# Designing a minibinder against spore coat protein CotB

The target is spore coat protein CotB; the sequence used may be one domain of it.

Target sequence: MIDNQKYVILSLELHLFFSRIMKEHALFLEAGFTNKNYNLAMEADHYKKQFEDLLSYTVSASNGIIRPDILYSEELVTTLTSVAEQKTEEFTGIEINKNITTRELNLQSGVNPQVGQDLVNYVAQLNSDAIRLLDGLINFKERVLDGVLSCTIFTSNYPLLLEHIIHEANLYRSYVVDLENKIDIESKNAKEIELFWDHIMMEHALFMRGLLDPSEGELINTSNDFAIKFNELIEKTNEMTDSNIKNITEETLNETVEFKDFKEAGASGIEQCKIKSIILPLLADHVLREANHYIRILESYKNM

Starting binder sequence: DLTPEEKEEIAERFAERYLRYVERFGGDDDDDDSEYPYGMTPEEFKEIQKDYMKYYGIDPDLLDEEIDR

Co-folded model of the target and the binder:
């Protein structure tokens, strides 16, 4: 059972990463609907705003609390994120609360922070709100996916992307529930976590391969090579044993760093209009931050 | 809005990004543009990083200073 200090730290760090992911999922859903489905776009916009609020409340409580590794990883924001938000708002006409990103860039980490009962209660309220919001967002994502698979809804988002973001929302919800039960979410089984995030990385490569303009043949091929490599890592990880776990984790870390570098150059190129694609600038930054998140997790496993 | 210390920290991150690009994609002994991801030479990539620094209100010449460290 984790103590109050760890409960607060892990909860705030979880929300800083995942509530931003959720608000961006809602934005991507909103941007993908046609004019016929304006009611679905408005529902997505509602969830985008609610997760913006959750993120904003989380940021307000986080200064001096979260660990240095979280900020250093750039999983919360990168130096590319502000431009990505500006460009995506301009392209889509979907409002983004950019002040949240400015406030996150100013966050300071802490070491052994003092955690009073008022902060514990505040975090418990954030966790309760997150579960309620996630239940709604997961239901919404599932309704959209069901409509796409039954051919009653068109969206420009791949069906695989819809499944992808449902899986991430379910993971986030499961971690909040675990924290409310005082479970150490950092003690999860490494094999299961690597399988989950290797699938996420493989799917990012598949999305990039499909969203690059057909004339970007070399970039499409590179994206495909990453998808193949992460599929191979998934197969190796399925066969993971105590005797090979360190080698598999190290190989996965090296590959994820290479993929992160590819995503980072890609995000810069997309944001500056050097790459032909239908990849929203914020989607490019989004998948970069998820790679940064996974790298931090893999580094923690390497040091175990 | 950003303090001088915050501006320097951001400039360091852009310099690191440039140096990793050159290390991973540019090579140290070739100028063959066909090997650069996304068709961006190291110089073009550096100019992109400077444009981001301008967005933050940071002197882009600070990038060159950080790279030289």
């Amino acid at each position: 059972m984790i103590d109050n200090q760890k409960y607060v730290i892990l909860s705030l760090e979880l929300h800083l990463f995942f509530s931003r992911i959720m608000k961006e999922h809602a934005l991507f859903l909103e941007a993908g609907f046609t004019n016929k489905n304006y009611n679905l776009a408005m529902e997505a916009d509602h969830y985008k705003k609610q997760f913006e609020d959750l993120l904003s409340y989380t940021v307000s409580a986080s200064n001096g609390i979260i660990r240095p590794d979280i900020l250093y990883s750039e999983e919360l924001v990168t130096t590319l994120t502000s431009v990505a938000e500006q460009k995506t708002e301009e392209f889509t006409g979907i409002e983004i609360n950019k002040n949240i990103t400015t406030r996150e860039l100013n966050l300071q980490s802490g070491v052994n922070p003092q955690v009073g009962q008022d902060l514990v209660n505040y975090v418990a309220q954030l966790n309760s709100d997150a579960i309620r919001l996630l239940d709604g967002l997961i239901n919404f994502k599932e309704r959209v996916l069901d409509g796409v698979l039954s051919c009653t809804i068109f969206t420009s988002n791949y069906p695989l992307l819809l499944e992808h973001i449902i899986h991430e929302a379910n993971l986030y919800r499961s971690y909040v529930v675990d924290l409310e039960n005082k479970i150490d979410i950092e003690s999860k089984n490494a094999k299961e976590i690597e399988l989950f995030w290797d699938h996420i990385m493989m799917e990012h490569a598949l999305f990039m391969r499909g969203l690059l303009d057909p004339s970007e043949g070399e970039l499409i091929n590179t994206s495909n090579d990453f998808a193949i490599k992460f599929n191979e890592l998934i197969e190796k990880t399925n066969e993971m044993t105590d005797s090979n776990i360190k080698n598999i984790t190290e190989e996965t870390l090296n590959e994820t760093v290479e993929f992160k570098d590819f995503k980072e150059a890609g995000a810069s190129g997309i944001e500056q209009c050097k790459i032909k694609s239908i990849i929203l600038p914020l989607l490019a930054d989004h998948v970069l931050r998820e790679a940064n998140h996974y790298i931090r997790i893999l580094e923690s496993y390497k040091n175990m | 809005d950003l303090t001088p210390e915050e501006k320097e920290e951001i400039a360091e991150r852009f310099a690191e990004r440039y140096l990793r690009y050159v290390e991973r994609f540019g090579g140290d002994d070739d100028d063959d543009d066909s090997e650069y991801p996304y068709g961006m030479t190291p110089e073009e990539f550096k100019e992109i990083q400077k444009d981001y620094m301008k967005y933050y209100g940071i002197d882009p010449d600070l990038l060159d200073e950080e790279i030289d460290r």

Every structure and every outcome described here is computed, and none has been measured in the laboratory.

## 1. p.Phe14Ile, p.Tyr38Val and p.Tyr52Lys

The first candidate carries three replacements in the binder. Phe14 sits in helix 1, Tyr38 in the loop between the helices, and Tyr52 in helix 2. Ile and Val stay hydrophobic but lose the aromatic ring, while Lys exchanges a ring for a flexible, positively charged chain. The model cannot place the starting binder reliably on the target, so the old side chains have no dependable contacts to describe.

The candidate ranks worse than the starting design, which remains the baseline. It has no reliable placement either, so the contacts cannot say which of the three replacements does the harm.

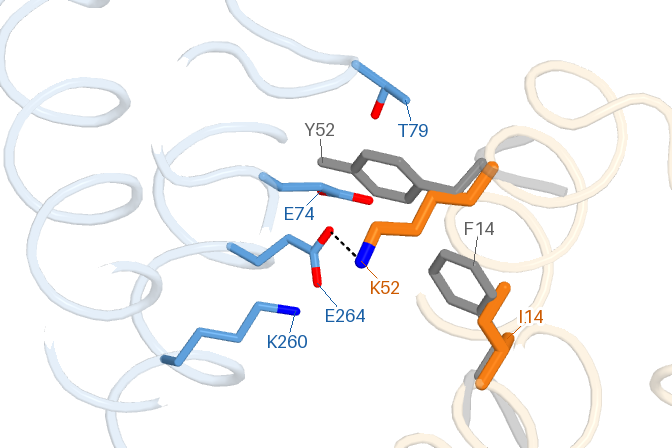
Close-up of p.Tyr52Lys and p.Phe14Ile, with the old side chains gray, the new ones orange and target residues Glu74, Thr79, Lys260 and Glu264 blue; the old binder is laid onto the new pose. Dashes in these pictures mark polar contacts in a single prediction; a bond that most other predictions lack is treated as absent in the text.

## 2. p.Phe14Leu

This candidate makes a single replacement in helix 1 of the binder, trading the flat ring of Phe14 for the smaller, branched side chain of Leu. The baseline is still the starting design, so what Phe14 touches remains unknown.

The replacement is disfavored by the calculation, and the baseline stays as it was. Again the model finds no trustworthy placement, and no contact explains the drop.

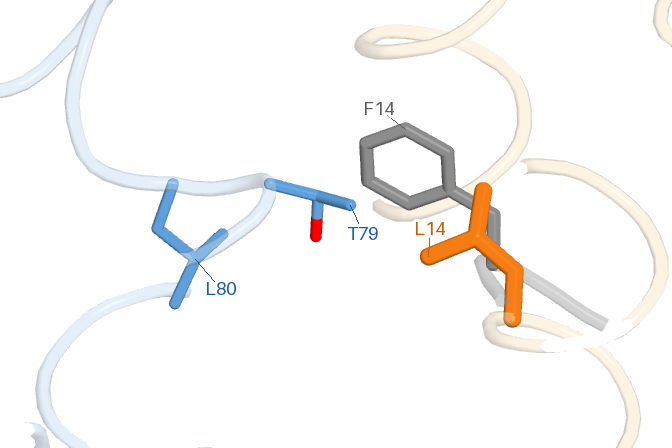
Close-up of p.Phe14Leu, with target residues Thr79 and Leu80.

## 3. p.Glu6Arg and p.Glu43Ala

Both replacements remove a negative charge from the binder. At position 6, in helix 1, Arg puts a positive charge in its place; at position 43, in helix 2, Ala leaves only a small, neutral side chain. Neither Glu has a dependable contact in the baseline.

The pair is computed to be favorable, and this candidate becomes the baseline. Contacts can now be described: the Arg6 side chain hydrogen-bonds to the backbone of target Leu105 and Leu107 and lies against Leu105. Ala43 has no lasting contact with the target. The long, polar Arg side chain probably helps at this edge, but the two replacements were not separated, so Ala43 may also contribute.

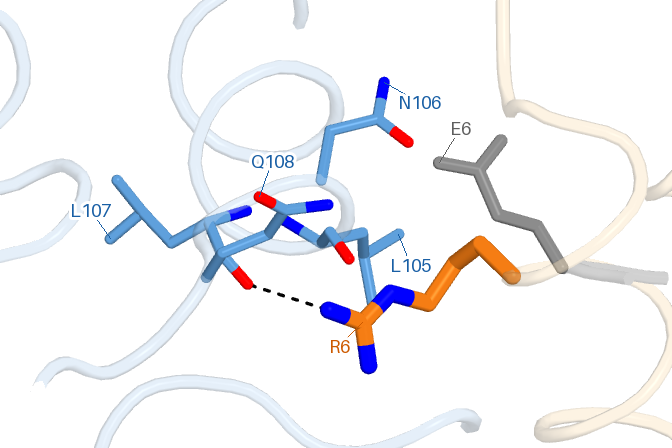
Close-up of p.Glu6Arg, with target residues Leu105, Asn106, Leu107 and Gln108.

## 4. p.Arg20Lys and p.Tyr52Gln

In the baseline, binder Arg20 in helix 1 forms a salt bridge with target Asp261 and rests against it, although the like-charged Lys260 is close by. Binder Tyr52 in helix 2 covers target Leu80 and Val83 and hydrogen-bonds to Glu271. Lys keeps the positive charge at position 20, whereas Gln removes the ring at position 52.

Predicted affinity decreases sharply, and the baseline is kept. The model no longer places the binder reliably, so neither new side chain has contacts to report. Losing the aromatic surface over Leu80 and Val83 is a likely part of the cost, though the share due to Lys20 is unknown.

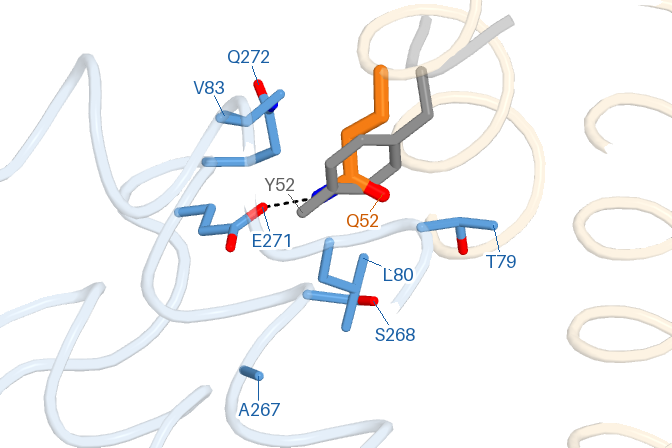
Close-up of p.Tyr52Gln, with target residues Thr79, Leu80, Val83, Ala267, Ser268, Glu271 and Gln272.

## 5. p.Tyr38Phe

Binder Tyr38, in the loop, lies in a largely hydrophobic patch of the target made by Leu219, Phe262, Ala265, Gly266 and Ile275. Its side chain also hydrogen-bonds to the backbone of Phe262. Phe keeps the ring but has no hydroxyl, so it cannot make that bond.

The replacement is favored by the calculation and is carried forward into the baseline. Phe38 still covers Leu219, Phe262, Ala265 and Gly266, while the contact with Ile275 drops out. Nearby, binder Phe25 gains contact with Ala265. A plausible reading is that a purely hydrophobic ring suits this patch better than one that must also accommodate a hydroxyl.

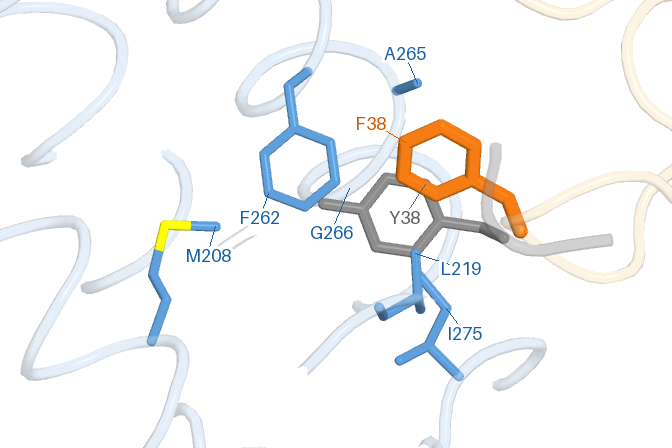
Close-up of p.Tyr38Phe, with target residues Met208, Leu219, Phe262, Ala265, Gly266 and Ile275.

## 6. p.Glu9Tyr

Binder Glu9, in helix 1, has no lasting contact with the target in the baseline. Tyr exchanges its negative charge for a large aromatic ring bearing a hydroxyl.

This candidate ranks better and becomes the baseline. Tyr9 lies against target Tyr72, and its side chain hydrogen-bonds to that residue's backbone. There are losses nearby: binder Arg6 gives up its bond to the backbone of Leu107, and Arg13 gives up its bond to the backbone of Tyr72 and its contact with Glu74. The new contact between two aromatic residues probably outweighs them.

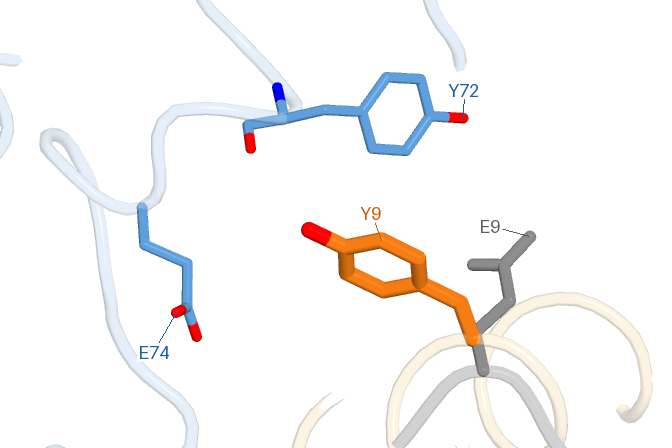
Close-up of p.Glu9Tyr, with target residues Tyr72 and Glu74.

## 7. p.Tyr21Asn and p.Phe25Pro

Both positions lie toward the end of helix 1 in the binder. Tyr21 rests against target Ala265, and Phe25 against Asp261 and Ala265. Asn is small and polar; Pro lacks the backbone NH that helices normally use for hydrogen bonding.

The pair is strongly disfavored by the calculation, and the baseline is unchanged. The reliable placement disappears, leaving no new contacts to compare. The loss of two aromatic side chains at Ala265 probably matters, and Pro may also disturb the helix, but the two effects cannot be told apart.

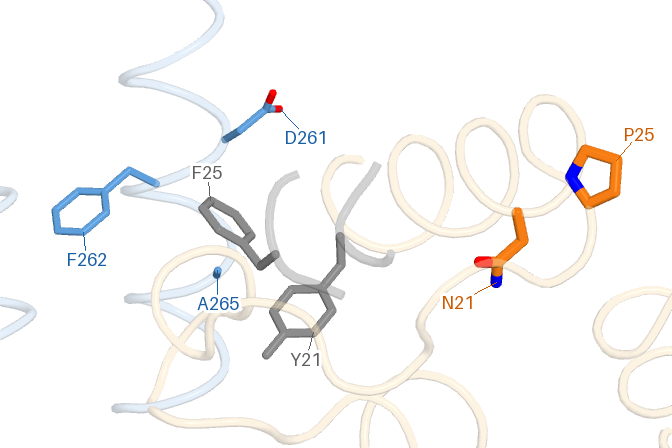
Close-up of p.Phe25Pro and p.Tyr21Asn, with target residues Asp261, Phe262 and Ala265; the variant is laid onto the earlier design's pose.

## 8. p.Arg6His and p.Phe38Leu

In the baseline, the binder's Arg6 side chain hydrogen-bonds to the backbone of target Leu105. Phe38 fills the patch formed by Leu219, Phe262, Ala265, Gly266 and Ile275. His is shorter than Arg and less reliably charged; Leu is hydrophobic but has no ring.

Predicted affinity falls by a large margin, so the baseline stays in place. His6 now hydrogen-bonds to Asn106 and lies against it. Leu38 keeps Leu219, Phe262 and Ala265 but loses Gly266 and Ile275, and binder Pro37 loses its contact with Glu218. Poorer filling of the patch by the smaller Leu is a likely contributor, with the effect of His6 unresolved.

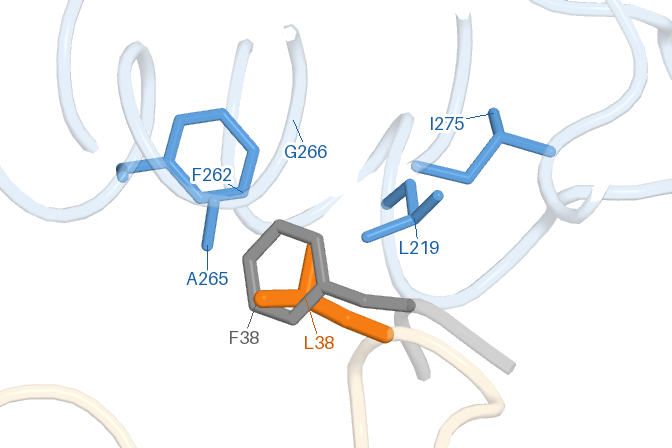
Close-up of p.Phe38Leu, with target residues Leu219, Phe262, Ala265, Gly266 and Ile275.

## 9. p.Phe14Leu, p.Arg17Gln and p.Gln49Met

Position 14 returns, now in a binder with a defined placement, where Phe14 rests against target Thr79. Also in helix 1, Arg17 hydrogen-bonds to Thr79, touches Leu80 and forms a salt bridge with Glu264. Gln49, in helix 2, only grazes Ser268. The replacements give a smaller hydrophobic residue, a neutral polar one and a flexible hydrophobic one.

Together they are computed to be favorable, and this candidate becomes the baseline. Leu14 keeps Thr79. Gln17 keeps its hydrogen bond to Thr79 and its contact with Glu264, but the salt bridge and the contact with Leu80 are gone. Met49 still only grazes Ser268, and binder Ile10 loses Thr79. The contacts do not explain the gain, which belongs to the three replacements as a set.

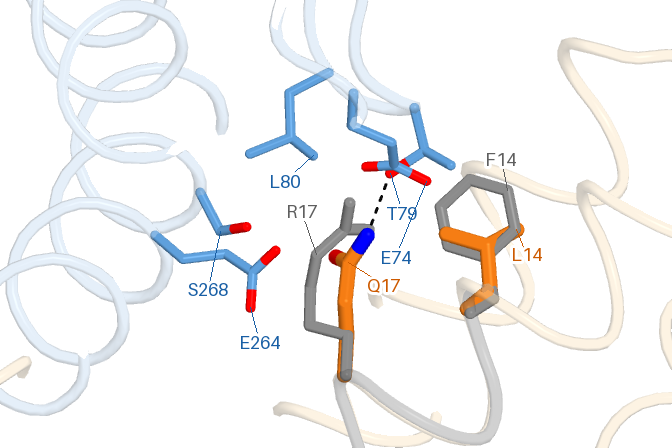
Close-up of p.Arg17Gln and p.Phe14Leu, with target residues Glu74, Thr79, Leu80, Glu264 and Ser268.

## 10. p.Tyr55Phe

Binder Tyr55, in helix 2, lies against target Ser82 and Val83. Phe removes only the hydroxyl.

The candidate ranks about level with the baseline, which is retained. Phe55 holds the same two contacts, while binder Phe45 gains Ser268 and Tyr52 gains Gln272. The ring probably does most of the work here, since the hydroxyl has no hydrogen bond to lose.

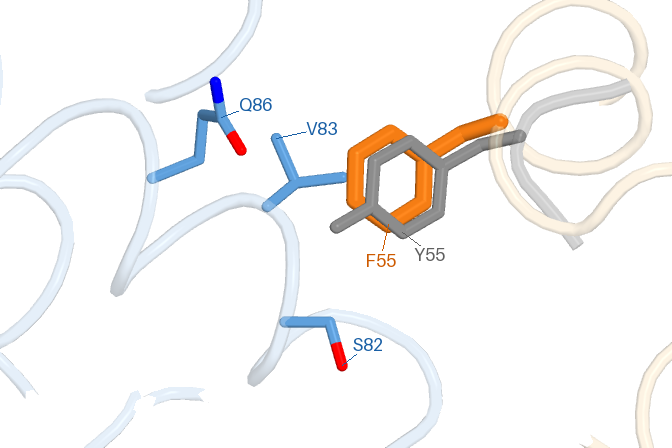
Close-up of p.Tyr55Phe, with target residues Ser82, Val83 and Gln86.

## 11. p.Asp29Ser

Asp29 belongs to the acidic stretch of the binder's loop and has no lasting contact with the target. Ser is smaller and uncharged.

The calculation sees essentially no difference, and the baseline stands. Ser29 also makes no lasting contact, although binder Phe25 gains target Phe262. A side chain this detached from the interface probably has little direct influence.

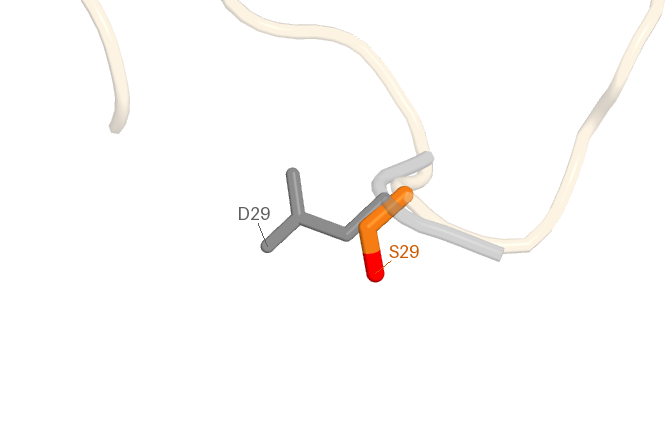
Close-up of p.Asp29Ser, with no target residue close enough to be drawn.

## 12. p.Leu19Arg

Binder Leu19 is in helix 1 but has no lasting contact with the target. Arg makes the position longer, polar and positively charged.

Predicted affinity is practically unchanged, and the baseline is kept. Arg19 finds no lasting partner. Elsewhere in the binder, Phe25 gains Phe262, Phe45 gains Ser268 and Tyr52 gains Gln272, while Met40 loses Gly269. The position apparently tolerates even a large change in polarity because it lies outside the contact surface.

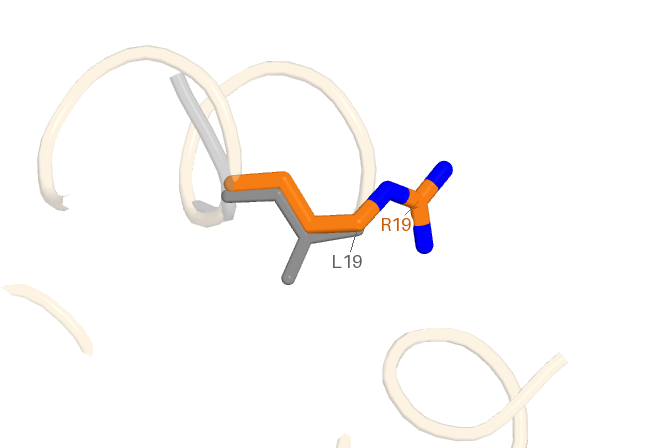
Close-up of p.Leu19Arg, with no target residue close enough to be drawn.

## 13. p.Glu23Lys, p.Tyr36Ser and p.Tyr55Phe

Binder Glu23 in helix 1 and Tyr36 in the loop lack lasting target contacts; Tyr55 in helix 2 lies against Ser82 and Val83. The replacements reverse a charge, remove one ring and strip the hydroxyl from another.

This candidate ranks on a par with the baseline, which carries on. Lys23 stays free of the target, Ser36 grazes Glu218, and Phe55 keeps both contacts. Binder Arg20 gains a salt bridge with Glu264, Phe25 gains Phe262 and Phe45 gains Ser268, but Gln17 loses its hydrogen bond to Thr79. The small net effect fits the limited contact at positions 23 and 36 and the preserved ring at 55.

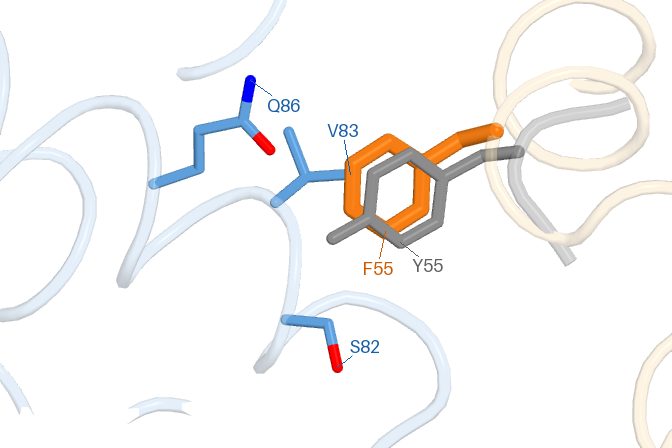
Close-up of p.Tyr55Phe, with target residues Ser82, Val83 and Gln86.

## 14. p.Glu44Asp and p.Lys46Arg

Both positions are in helix 2 of the binder, and neither side chain has a lasting target contact. Each replacement preserves its charge: Asp is a shorter acid, Arg a bulkier base.

The outcome is neutral, and the baseline remains. Asp44 and Arg46 also stay clear of the target, while Arg20 gains a salt bridge with Glu264 and Phe45 gains Ser268. Conserved charge away from the contact surface probably explains the small effect.

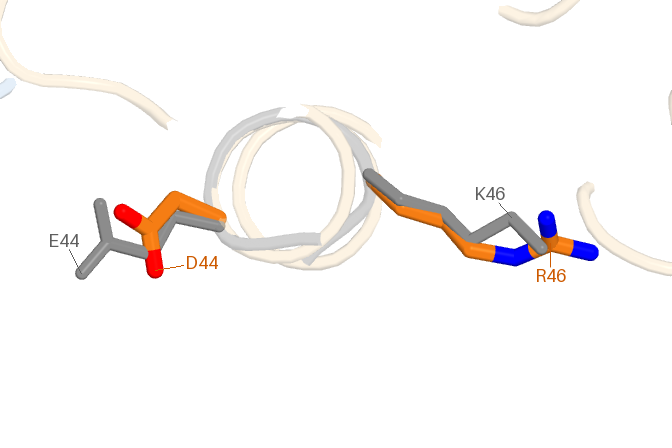
Close-up of p.Glu44Asp and p.Lys46Arg, with no target residue close enough to be drawn.

## 15. p.Glu16Asp and p.Tyr36Ser

Binder Glu16, in helix 1, and Tyr36, in the loop, make no lasting contact with the target. Asp shortens the acid at 16; Ser removes the ring at 36.

The calculation again puts candidate and baseline about equal, so the baseline is kept. Asp16 remains without a partner and Ser36 grazes Glu218. Binder Phe25, Phe45 and Tyr52 gain Phe262, Ser268 and Gln272 respectively, yet these additions bring no clear predicted benefit.

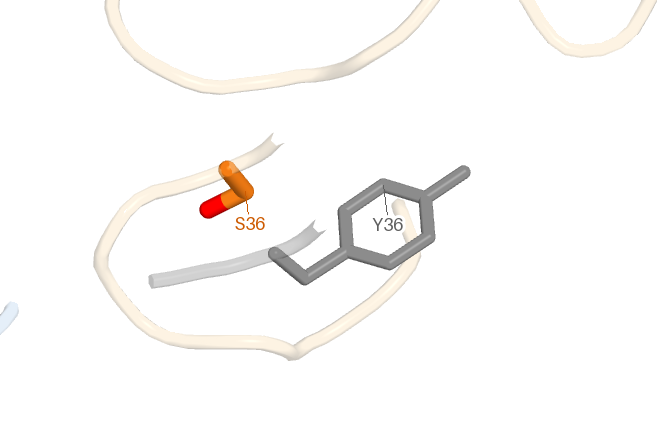
Close-up of p.Tyr36Ser, with no target residue close enough to be drawn.

## 16. p.Lys46Arg

Here the helix 2 replacement at position 46 stands alone. Lys46 has no lasting target contact, and Arg retains its positive charge.

Predicted affinity barely moves, and the baseline is unchanged. Arg46 does not engage the target; binder Phe45 gains Ser268. Swapping one base for another away from the interface seems to matter little.

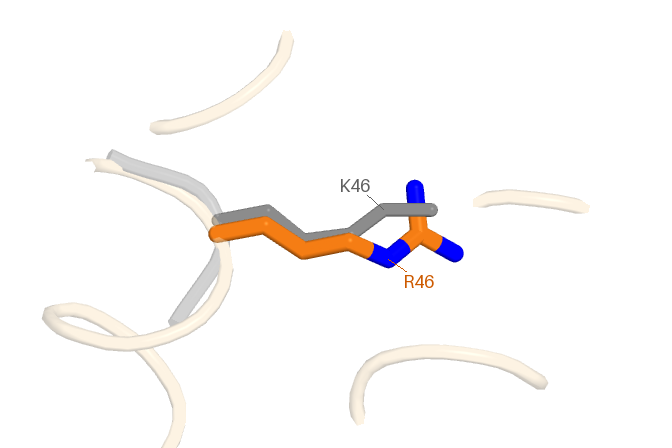
Close-up of p.Lys46Arg, with no target residue close enough to be drawn.

## 17. p.Leu14Glu and p.Ile48Leu

Binder Leu14, in helix 1, rests against target Thr79, and Ile48, in helix 2, against Gln272. Glu brings a negative charge to position 14, while Leu only reshapes the hydrophobic side chain at 48.

The pair is computed to be unfavorable, and the baseline is retained. Glu14 touches Thr79 and hydrogen-bonds to it; Leu48 reaches both Ser268 and Gln272. Binder Ile10 gains Thr79 and Phe25 gains Phe262, but Leu2 loses Leu105, Arg13 loses Thr79 and Met40 loses Gly269. A negative charge near the target's acidic Glu74 and Glu264 may be unwelcome, though Leu48 could share the blame.

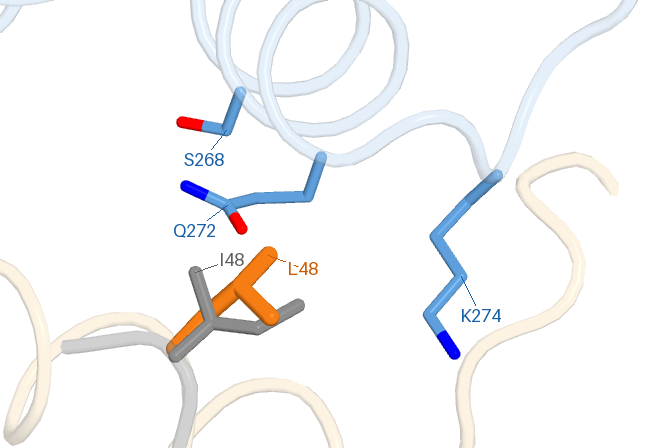
Close-up of p.Ile48Leu, with target residues Ser268, Gln272 and Lys274.

## The overall best design

The best design is the candidate from section 9. It ranks far better than the starting binder, and its predicted interface is well defined. It combines Arg6, Tyr9, Leu14, Gln17, Phe38, Ala43 and Met49.

Final binder sequence: DLTPERKEYIAERLAEQYLRYVERFGGDDDDDDSEYPFGMTPAEFKEIMKDYMKYYGIDPDLLDEEIDR

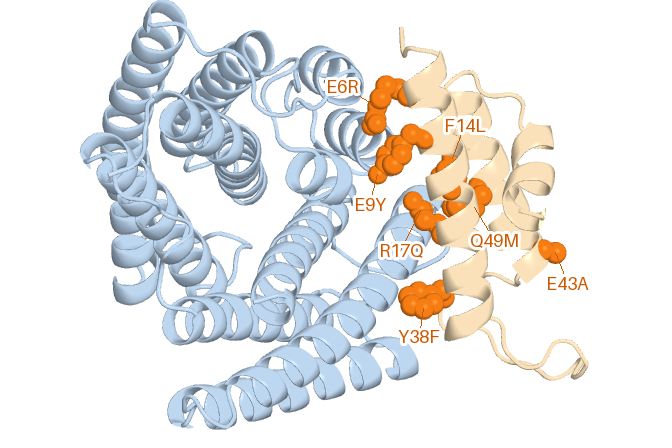
The whole final complex, with the target pale blue, the binder pale orange and the side chains that differ from the start shown as orange spheres.

## What this target wants from a binder

The predictions favor a binder that lays aromatic side chains over the target's hydrophobic patches and places positive charge beside its acids. The clearest lessons come from single replacements. Position 38 prefers Phe to Tyr over Leu219, Phe262, Ala265, Gly266 and Ile275; Val and Leu there appear only in losing combinations. Position 9 favors Tyr, against target Tyr72, over Glu.

Other preferences are less certain. Tyr52 looks valuable over Leu80 and Val83, since candidates with Lys or Gln there do worse, but always alongside other replacements. Tyr21 and Phe25 are best kept aromatic near Ala265, and Pro is best avoided at 25, although the two were changed together. Position 55 accepts Tyr or Phe.

Arg suits position 6, beside the backbone of Leu105, and position 20, beside Asp261, but neither preference is isolated. Arg13 and Arg24 also form salt bridges, with Glu74 and Asp261, and remain untested. Not every salt bridge is essential: Gln17 belongs to the best design despite losing one. At position 14, Leu works within that design, whereas Glu appears in a losing pair.

Positions 16, 19, 23, 29, 36, 44 and 46 tolerate the replacements tried and offer little obvious leverage. The predictions favor protecting the aromatic contacts and well-placed positive charges first, and judging any extra contact by whether the ranking improves with it.